The surface this binder covers is largely helical, a mix of charged and greasy side chains on a STAS/SEC14 domain-containing protein from Photobacterium. The binder is a nanobody, with three binding loops (CDR1, CDR2 and CDR3) on a supporting framework. Every structure and binding effect here is predicted by computer, not measured at the bench.

Target: MLTMINLDIENAVAFSIDSKVTEDDMKRILLDAQAKTELHGKVVIFEQIENFDGIEFSALLEEVRYLFHAGISHVAKVAVVADKKWIEKIVKVEDKLFRKIDIKFFLPEEKDQAITFLKQQ

Starting nanobody: QVQLVESGGGLVQAGGSLRLSCVVSGSFDNKYVLGWYRQAPGKQRELVAAIIEGTGPGYVDSVKGRFTISKDNAKKTVYLQMNSLKPEDTADYFCNLLTYPGSSGRVWGQGTQVTVSS

The predicted pose of the binder on its target:
């Protein structure tokens, strides 16, 4: 289930995904990102991942791949908030893409640090 | 099929106000991005304000504090309230509906001219 989050950051694409992400959820995220890119030039991403299973992990990887295909110059920073086991799986599978983007991973209790990271230049 | 019809443009003196309206005919889905673009002579069309479901309104810096985007779901209408108008706000203003990511997902209106004189 997708929930869009309003951070106090004008160019942030912020959302929480619980259990799975659908094609309609991906459309919502990409529409948000496209609009904010047009308003502000570049965006930052805050992505919170909750209660995912192994099958839904593939949908998350397609989201990351699509953002990369849409243009790395449009995404300045990415903060991912997830349980440790999911962070390890994400890093292992998409290592090359993550090295090209200023991306950091945070535990659920570290949300404030994630927001601070997105505000930094 | 969705059609967009803008109205409310005209000639106004600097410092004045105008309210643009965009009536949406057909399906009015809250999942779409609704925006106002403008295009001055010899310039590229630019987004000035958008309503993004779940996030609220957004603005470019040049209009922040002066323009307000809003919608009325019952009337299927998107508004742009423009206050403290400047000559550099002179442009054709277009309502836009973004239904899918990318350029092919856009629906445009015909536009309404705003002229701000000294």
């Amino acid at each position: 289930m997708l929930t869009m989050i309003n951070l106090d950051i004008e160019n942030a694409v912020a959302f929480s995904i619980d259990s799975k992400v659908t094609e309609d959820d991906m459309k919502r995220i990409l529409l948000d990102a496209q609009a904010k890119t047009e308003l502000h030039g570049k965006v930052v991403i805050f992505e919170q991942i909750e209660n995912f299973d192994g099958i839904e992990f593939s949908a998350l990887l397609e989201e990351v791949r699509y953002l990369f295909h849409a243009g790395i110059s449009h995404v300045a920073k990415v903060a991912v908030v997830a349980d440790k086991k999911w962070i390890e799986k994400i890093v292992k599978v998409e290592d090359k893409l993550f090295r090209k983007i200023d991306i950091k991973f945070f535990l659920p209790e570290e949300k404030d640090q994630a927001i601070t990271f997105l505000k930094q230049q | 099929q969705v059609q967009l019809v803008e109205s409310g443009g005209g000639l106004v003196q600097a410092g004045g106000s105008l309210r643009l309206s965009c009536v949406v005919s057909g399906s009015f889905d809250n999942k779409y991005v609704l925006g106002w673009y403008r295009q001055a002579p010899g310039k590229q069309r630019e987004l000035v304000a958008a309503i993004i479901e779940g996030t609220g309104p957004g603005y470019v810096d040049s209009v922040k504090g002066r323009f307000t985007i809003s919608k009325d779901n019952a009337k299927k209408t998107v508004y742009l309230q423009m206050n403290s108008l400047k000559p550099e706000d002179t442009a054709d203003y277009f309502c836009n509906l973004l239904t899918y990511p990318g350029s092919s997902g856009r629906v445009w209106g015909q536009g309404t001219q705003v002229t701000v004189s000294s």

Residues are numbered sequentially along each chain, without an antibody numbering scheme. Each design makes one or two swaps in the best design so far and is compared with it.

## Design 1: CDR2, position 52

How does I52P affect the favourability of binding?

Prediction: It is essentially unaffected.

The binder's Ile52 rests against Asp32, Ala35 and Lys36 on the target helix. The more compact proline keeps only Asp32, while the binder's Asp29 gains a salt bridge to target Lys27. Gains may offset losses, and the starting design stays.

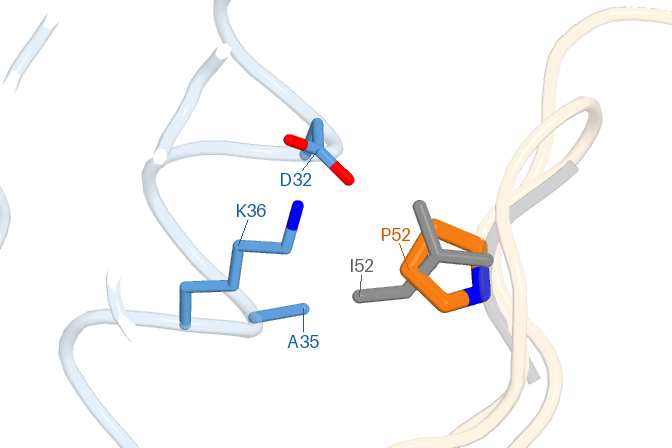
I52P beside target Asp32, Ala35 and Lys36, with the old side chain gray, the new one orange and target residues blue. Here and below, any dashes link polar atoms that lie close in one sampled model; the text counts only contacts that most of the models share.

## Design 2: CDR2, position 53

Would E53L hurt how this binder sticks to the target?

Prediction: No, likely no real effect.

The binder's Glu53 only grazes target Arg28, and leucine only grazes Arg28 and Met4. Neither engages firmly, which may be why trading charge for grease matters so little. We keep glutamate.

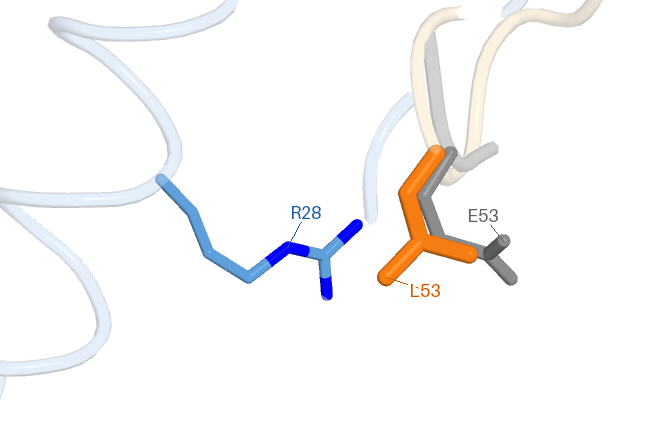
E53L near target Arg28.

## Design 3: CDR2, position 58

Does G58W reduce binding to the target?

Prediction: Yes, it reduces it sharply.

The binder's Gly58 lies just within reach of target Leu39. With tryptophan, the complex cannot be modelled reliably. Perhaps there is no room for so large a ring, and we leave it behind.

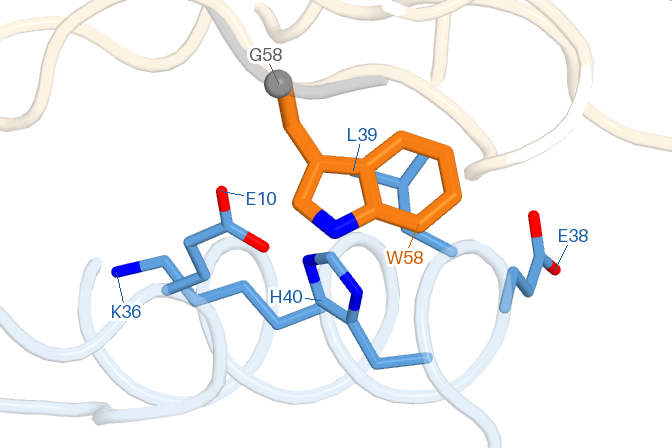
G58W overlaid on the earlier pose, with target Glu10, Lys36, Glu38, Leu39 and His40.

## Design 4: CDR2, position 58 again

What does G58Y do to the favourability of binding?

Prediction: It goes down a long way.

Tyrosine also leaves no trustworthy pose. Two aromatic rings with the same result suggest that the binder's gap beside target Leu39 is tight, so glycine stays.

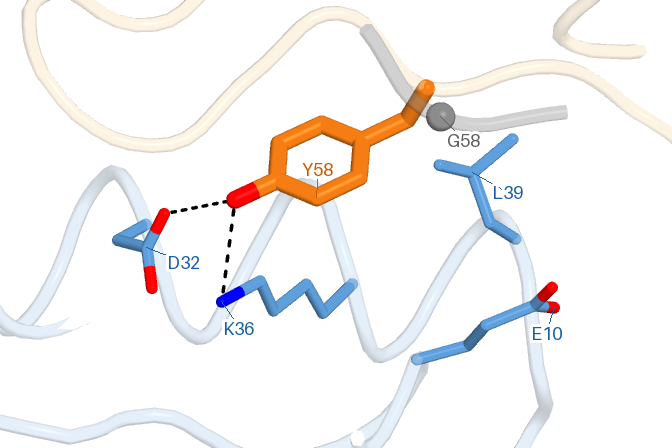
G58Y with target Glu10, Asp32, Lys36 and Leu39.

## Design 5: CDR3, positions 101 and 106

Would P101I together with R106K hurt the binder's grip?

Prediction: Yes, the pair should hurt.

The binder's Pro101 sits against target Leu30 and Leu31, whereas isoleucine finds no lasting contact. Lysine preserves Arg106's salt bridge to target Glu38. Farther off, the binder's Thr55 loses its hydrogen bonds. The lost proline packing is a plausible cause, but the swaps are not tested separately. Neither is kept.

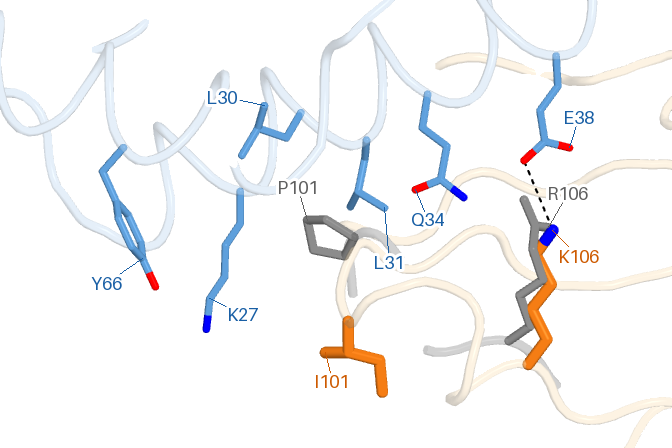
P101I and R106K with target Lys27, Leu30, Leu31, Gln34 and Glu38.

## Design 6: CDR3, position 106

Does R106F reduce binding?

Prediction: No, binding holds.

Phenylalanine gives up the salt bridge to target Glu38 and makes no stable contact of its own. The binder shifts, also losing hydrogen bonds from its Tyr37 and Thr55. These losses do not explain the level result, and arginine stays.

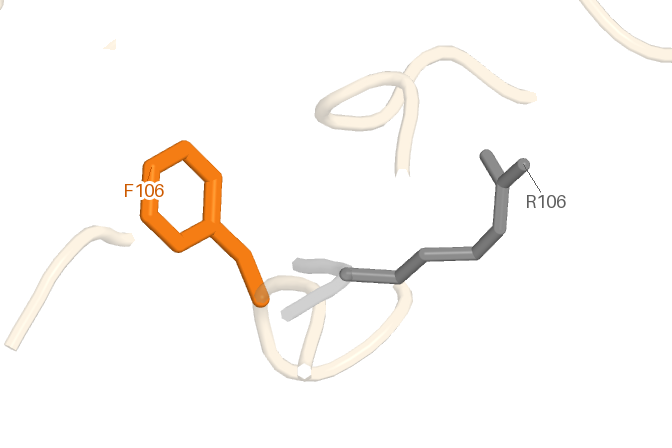
R106F, with the earlier binder overlaid on the new pose.

## Design 7: CDR2, positions 50 and 58

How is the favourability of binding affected by A50S and G58S?

Prediction: It goes down.

The binder's Ala50 and Gly58 both brush target Leu39, and the serines add only glancing contacts. New backbone hydrogen bonds form elsewhere, but the binder's Ile52 comes away from target Ala35 and Lys36, and its Thr55 loses the bond to target Asp32. Either hydroxyl might unsettle the loop, and both are dropped.

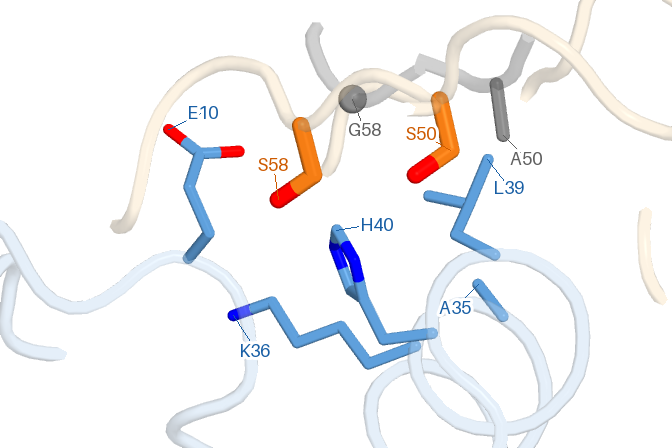
A50S and G58S with target Glu10, Ala35, Lys36, Leu39 and His40.

## Design 8: CDR3, positions 101 and 102

Would P101L with G102R hurt how the binder sticks?

Prediction: Yes, they are expected to hurt.

The binder's Pro101 covers target Leu30 and Leu31, and the backbone of its Gly102 hydrogen-bonds to target Gln34. Neither replacement holds on to the target. Proline and glycine both shape turns, so the loop may have changed form, though we cannot apportion blame. The originals stay.

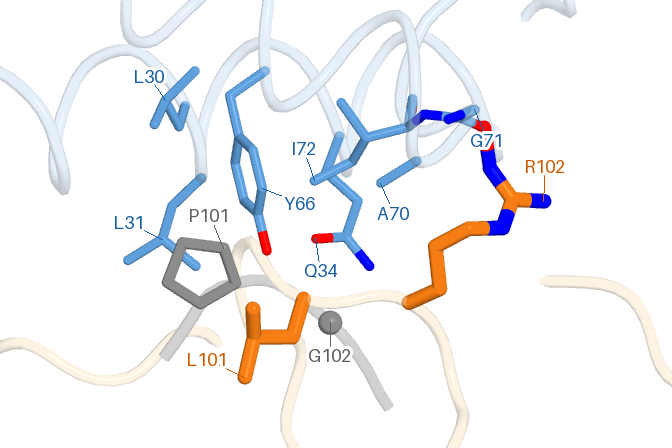
P101L and G102R with target Leu30, Leu31, Gln34 and Tyr66.

## Design 9: CDR2, position 55

Does T55S weaken binding?

Prediction: No, it stays about level.

Like the binder's Thr55, serine hydrogen-bonds to target Asp32 and Lys36, losing only the packing against Lys36. The hydroxyl seems to matter more than the methyl group. With nothing gained, threonine remains.

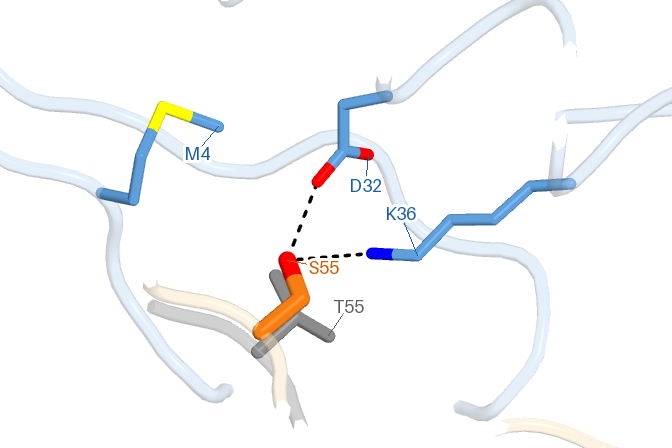
T55S with target Met4, Asp32 and Lys36.

## Design 10: CDR3, position 106 again

How does R106N affect the favourability of binding?

Prediction: It falls steeply.

Short, neutral asparagine cannot reproduce arginine's salt bridge to target Glu38, and no dependable pose emerges. Yet phenylalanine loses that bridge at no apparent cost, so charge cannot be the whole explanation. The contacts leave the difference unexplained, and we keep arginine.

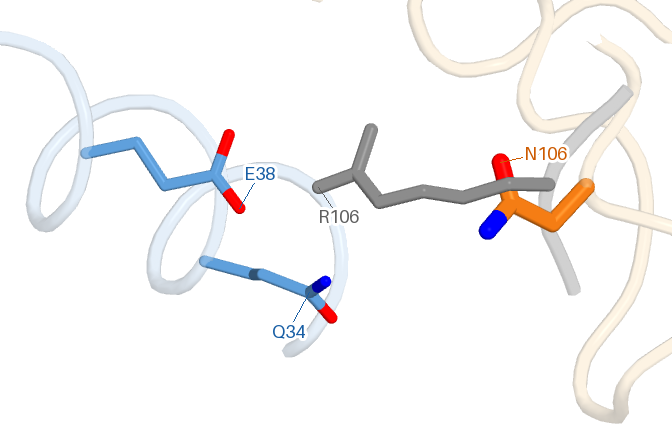
R106N overlaid on the earlier pose, with target Gln34 and Glu38.

## Design 11: CDR1 and CDR3, positions 33 and 98

Would V33K and L98V hurt the binder's hold?

Prediction: Yes, badly.

The binder's Val33 and Leu98 both press on target Leu31, and Leu98 also meets target Gln34. After the swaps, the binder has no reliable placement. Putting a charge against a greasy patch could do this, as could shortening the leucine. Both swaps are discarded.

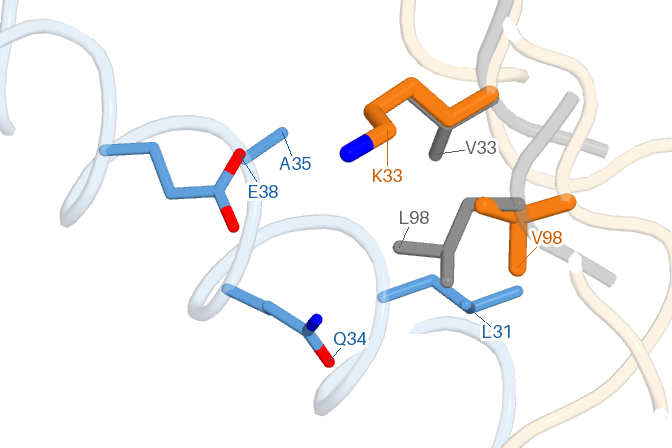
V33K and L98V overlaid on the earlier pose, with target Leu31, Gln34, Ala35 and Glu38.

## Design 12: CDR1, positions 31 and 32

Does K31D with Y32H reduce binding?

Prediction: No, the pair increases it.

The binder's Lys31 hovers near target Arg28, positive beside positive. Aspartate instead lies against that arginine and forms a salt bridge. The binder's Tyr32 has no lasting contact, and histidine merely skims target Leu31. Target Lys27 also gains a salt bridge from the binder's Asp29 and a backbone hydrogen bond from its Thr99, although Thr55 lets go of target Lys36.

Matching the charges is an attractive explanation, but the credit belongs to the pair. Both swaps go forward into the best design so far.

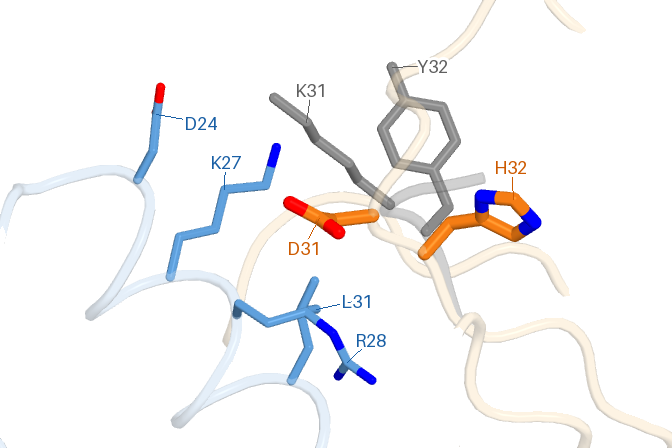
K31D and Y32H with target Asp24, Lys27, Arg28 and Leu31.

## Design 13: CDR1, position 31

What happens to the favourability of binding with D31Y?

Prediction: It goes down.

Tyrosine loses aspartate's salt bridge to target Arg28 and finds no partner. The pose moves: the binder's His32 now engages target Leu31 and Asp32, but its Asp29 parts from target Lys27. This supports a real role for the negative charge, and aspartate stays.

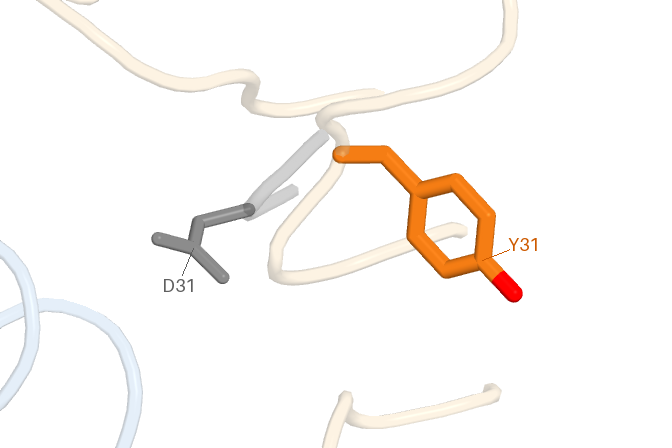
D31Y, with the earlier binder overlaid on the new pose.

## Design 14: CDR2, position 52 again

Would I52R hurt how the binder sticks?

Prediction: Yes, it should hurt a great deal.

Arginine gains a salt bridge to target Asp32, but gives up isoleucine's packing and brings a positive charge close to target Arg28. Several binder contacts with target Lys27 vanish too. Since proline sheds some of that packing harmlessly in an earlier design, arginine's charge or length is the likelier trouble. Isoleucine stays.

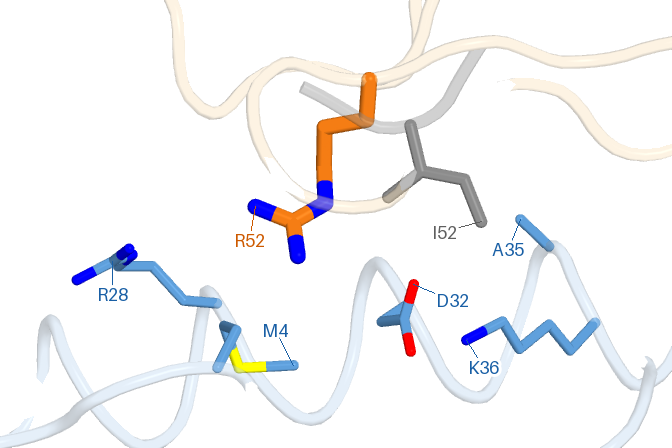
I52R with target Met4, Arg28, Asp32, Ala35 and Lys36.

## Design 15: CDR3, position 102

Does G102L reduce binding?

Prediction: Yes, by a wide margin.

Glycine's backbone hydrogen bond to target Gln34 disappears, and leucine hardly reaches that residue. The binder's Asp29 and Thr99 also release target Lys27. The greasy side chain may push the loop out of position, so we keep glycine.

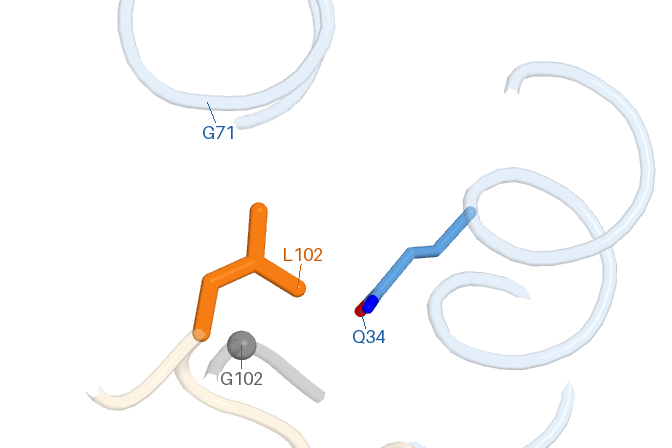
G102L with target Gln34 and Gly71.

## Design 16: CDR2, position 54

How is the favourability of binding affected by G54W?

Prediction: It goes up.

The binder's Gly54 scarcely reaches target Arg28. Tryptophan spreads across target Met4, Arg28, Leu31 and Asp32, and hydrogen-bonds to Asp32. Its broad ring can cover both greasy side chains and the carbon stems of charged ones, while its NH suits an acidic partner. That apparently outweighs some packing lost by the binder's Asp31, Val33 and Ile52.

Unlike position 58, this glycine seems to border space worth filling. Trp54 joins the best design so far.

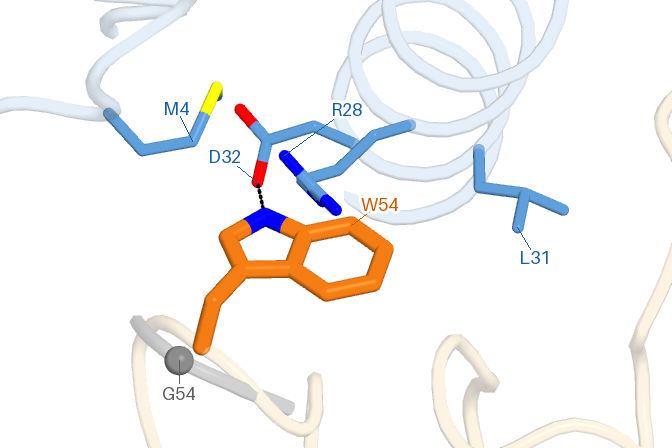
G54W with target Met4, Arg28, Leu31 and Asp32.

## Design 17: CDR2 and CDR3, positions 58 and 98

Would G58A with L98Q hurt the binder's grip?

Prediction: No, probably little changes.

Alanine, like glycine, just brushes target Leu39. Glutamine keeps leucine's packing on target Leu31 and trades packing on target Gln34 for a hydrogen bond. Together, a small residue at 58 and a similar reach at 98 seem acceptable, but neither swap is carried forward.

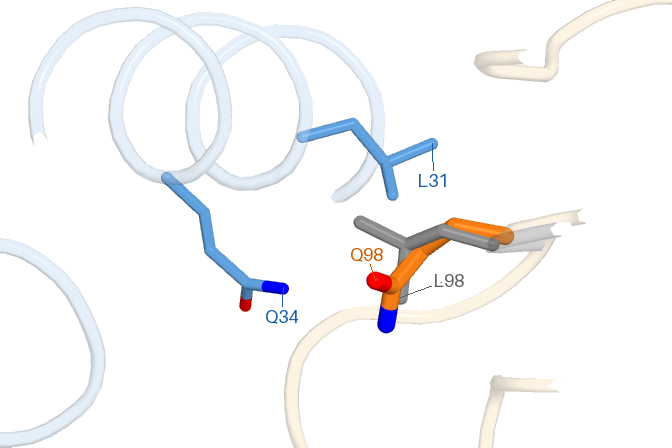
L98Q with target Leu31 and Gln34.

## Design 18: CDR3, position 102 again

Does G102D reduce binding?

Prediction: No, binding holds.

Aspartate preserves the backbone hydrogen bond to target Gln34, which the leucine and arginine designs both lose. The position therefore seems able to take a side chain, provided that bond survives. With no gain, glycine stays.

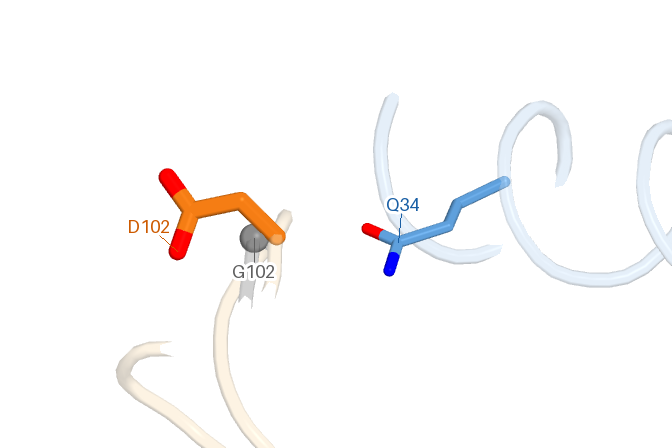
G102D beside target Gln34.

## Design 19: CDR3, position 101

How does P101M affect the favourability of binding?

Prediction: It drops sharply.

The binder's Pro101 now nestles against target Lys27, Leu30 and Leu31. Methionine leaves all three for target Ala70, and the binder's Asp29 loses its salt bridge. Isoleucine and leucine miss this patch too, which suggests that greasiness cannot substitute for proline's compact, rigid ring. Proline stays.

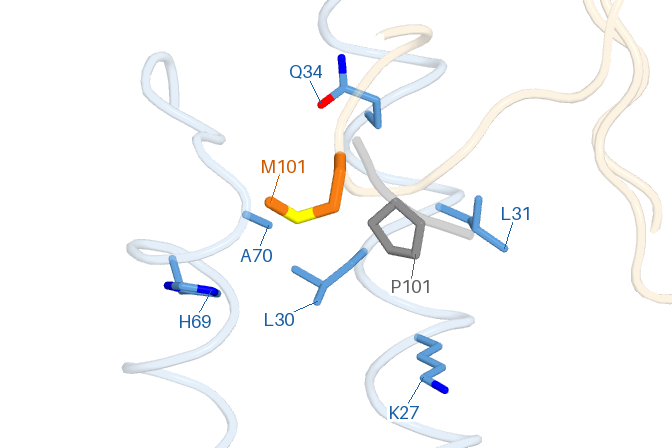
P101M with target Lys27, Leu30, Leu31, Gln34 and Ala70.

## What this target wants

The best overall is design 16, carrying K31D, Y32H and G54W. It is predicted to bind far better than the starting nanobody, with moderate confidence in the modelled interface.

Final nanobody: QVQLVESGGGLVQAGGSLRLSCVVSGSFDNDHVLGWYRQAPGKQRELVAAIIEWTGPGYVDSVKGRFTISKDNAKKTVYLQMNSLKPEDTADYFCNLLTYPGSSGRVWGQGTQVTVSS

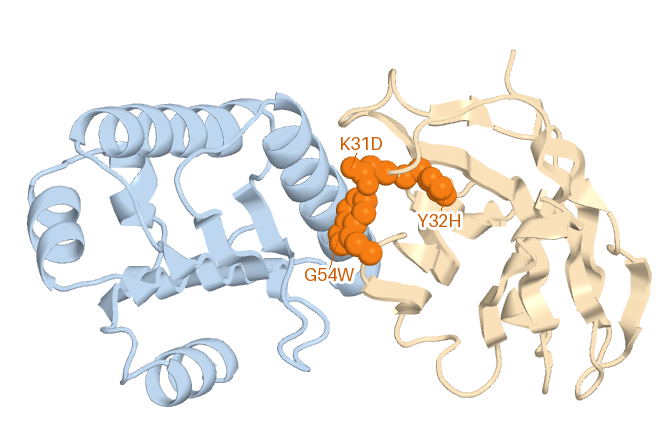
The whole final complex, with the target pale blue, the binder pale orange and the side chains changed from the start as orange spheres.

The predictions favor a binder that follows the target helix and matches its charges. At the positive end, the binder's Asp29 and Asp31 pair with target Lys27 and Arg28. At the other end, its Tyr37 and Arg106 meet target Glu38, although the arginine's bridge is not always needed. Framework residues Leu47 and Val60 cover target Leu39, and Lys64 pairs with target Glu10.

In the middle, the predictions favor shape: a broad, hydrogen-bonding ring at binder position 54, proline at 101, and uncharged packing residues at 33, 52 and 98. Position 55 is served by a small hydroxyl side chain facing target Asp32, and position 102 by glycine or aspartate, which keep the backbone bond to target Gln34.

They disfavor aromatic rings at binder position 58, tyrosine at 31, arginine at 52, leucine at 102, asparagine at 106, and trading Pro101 for a longer greasy side chain.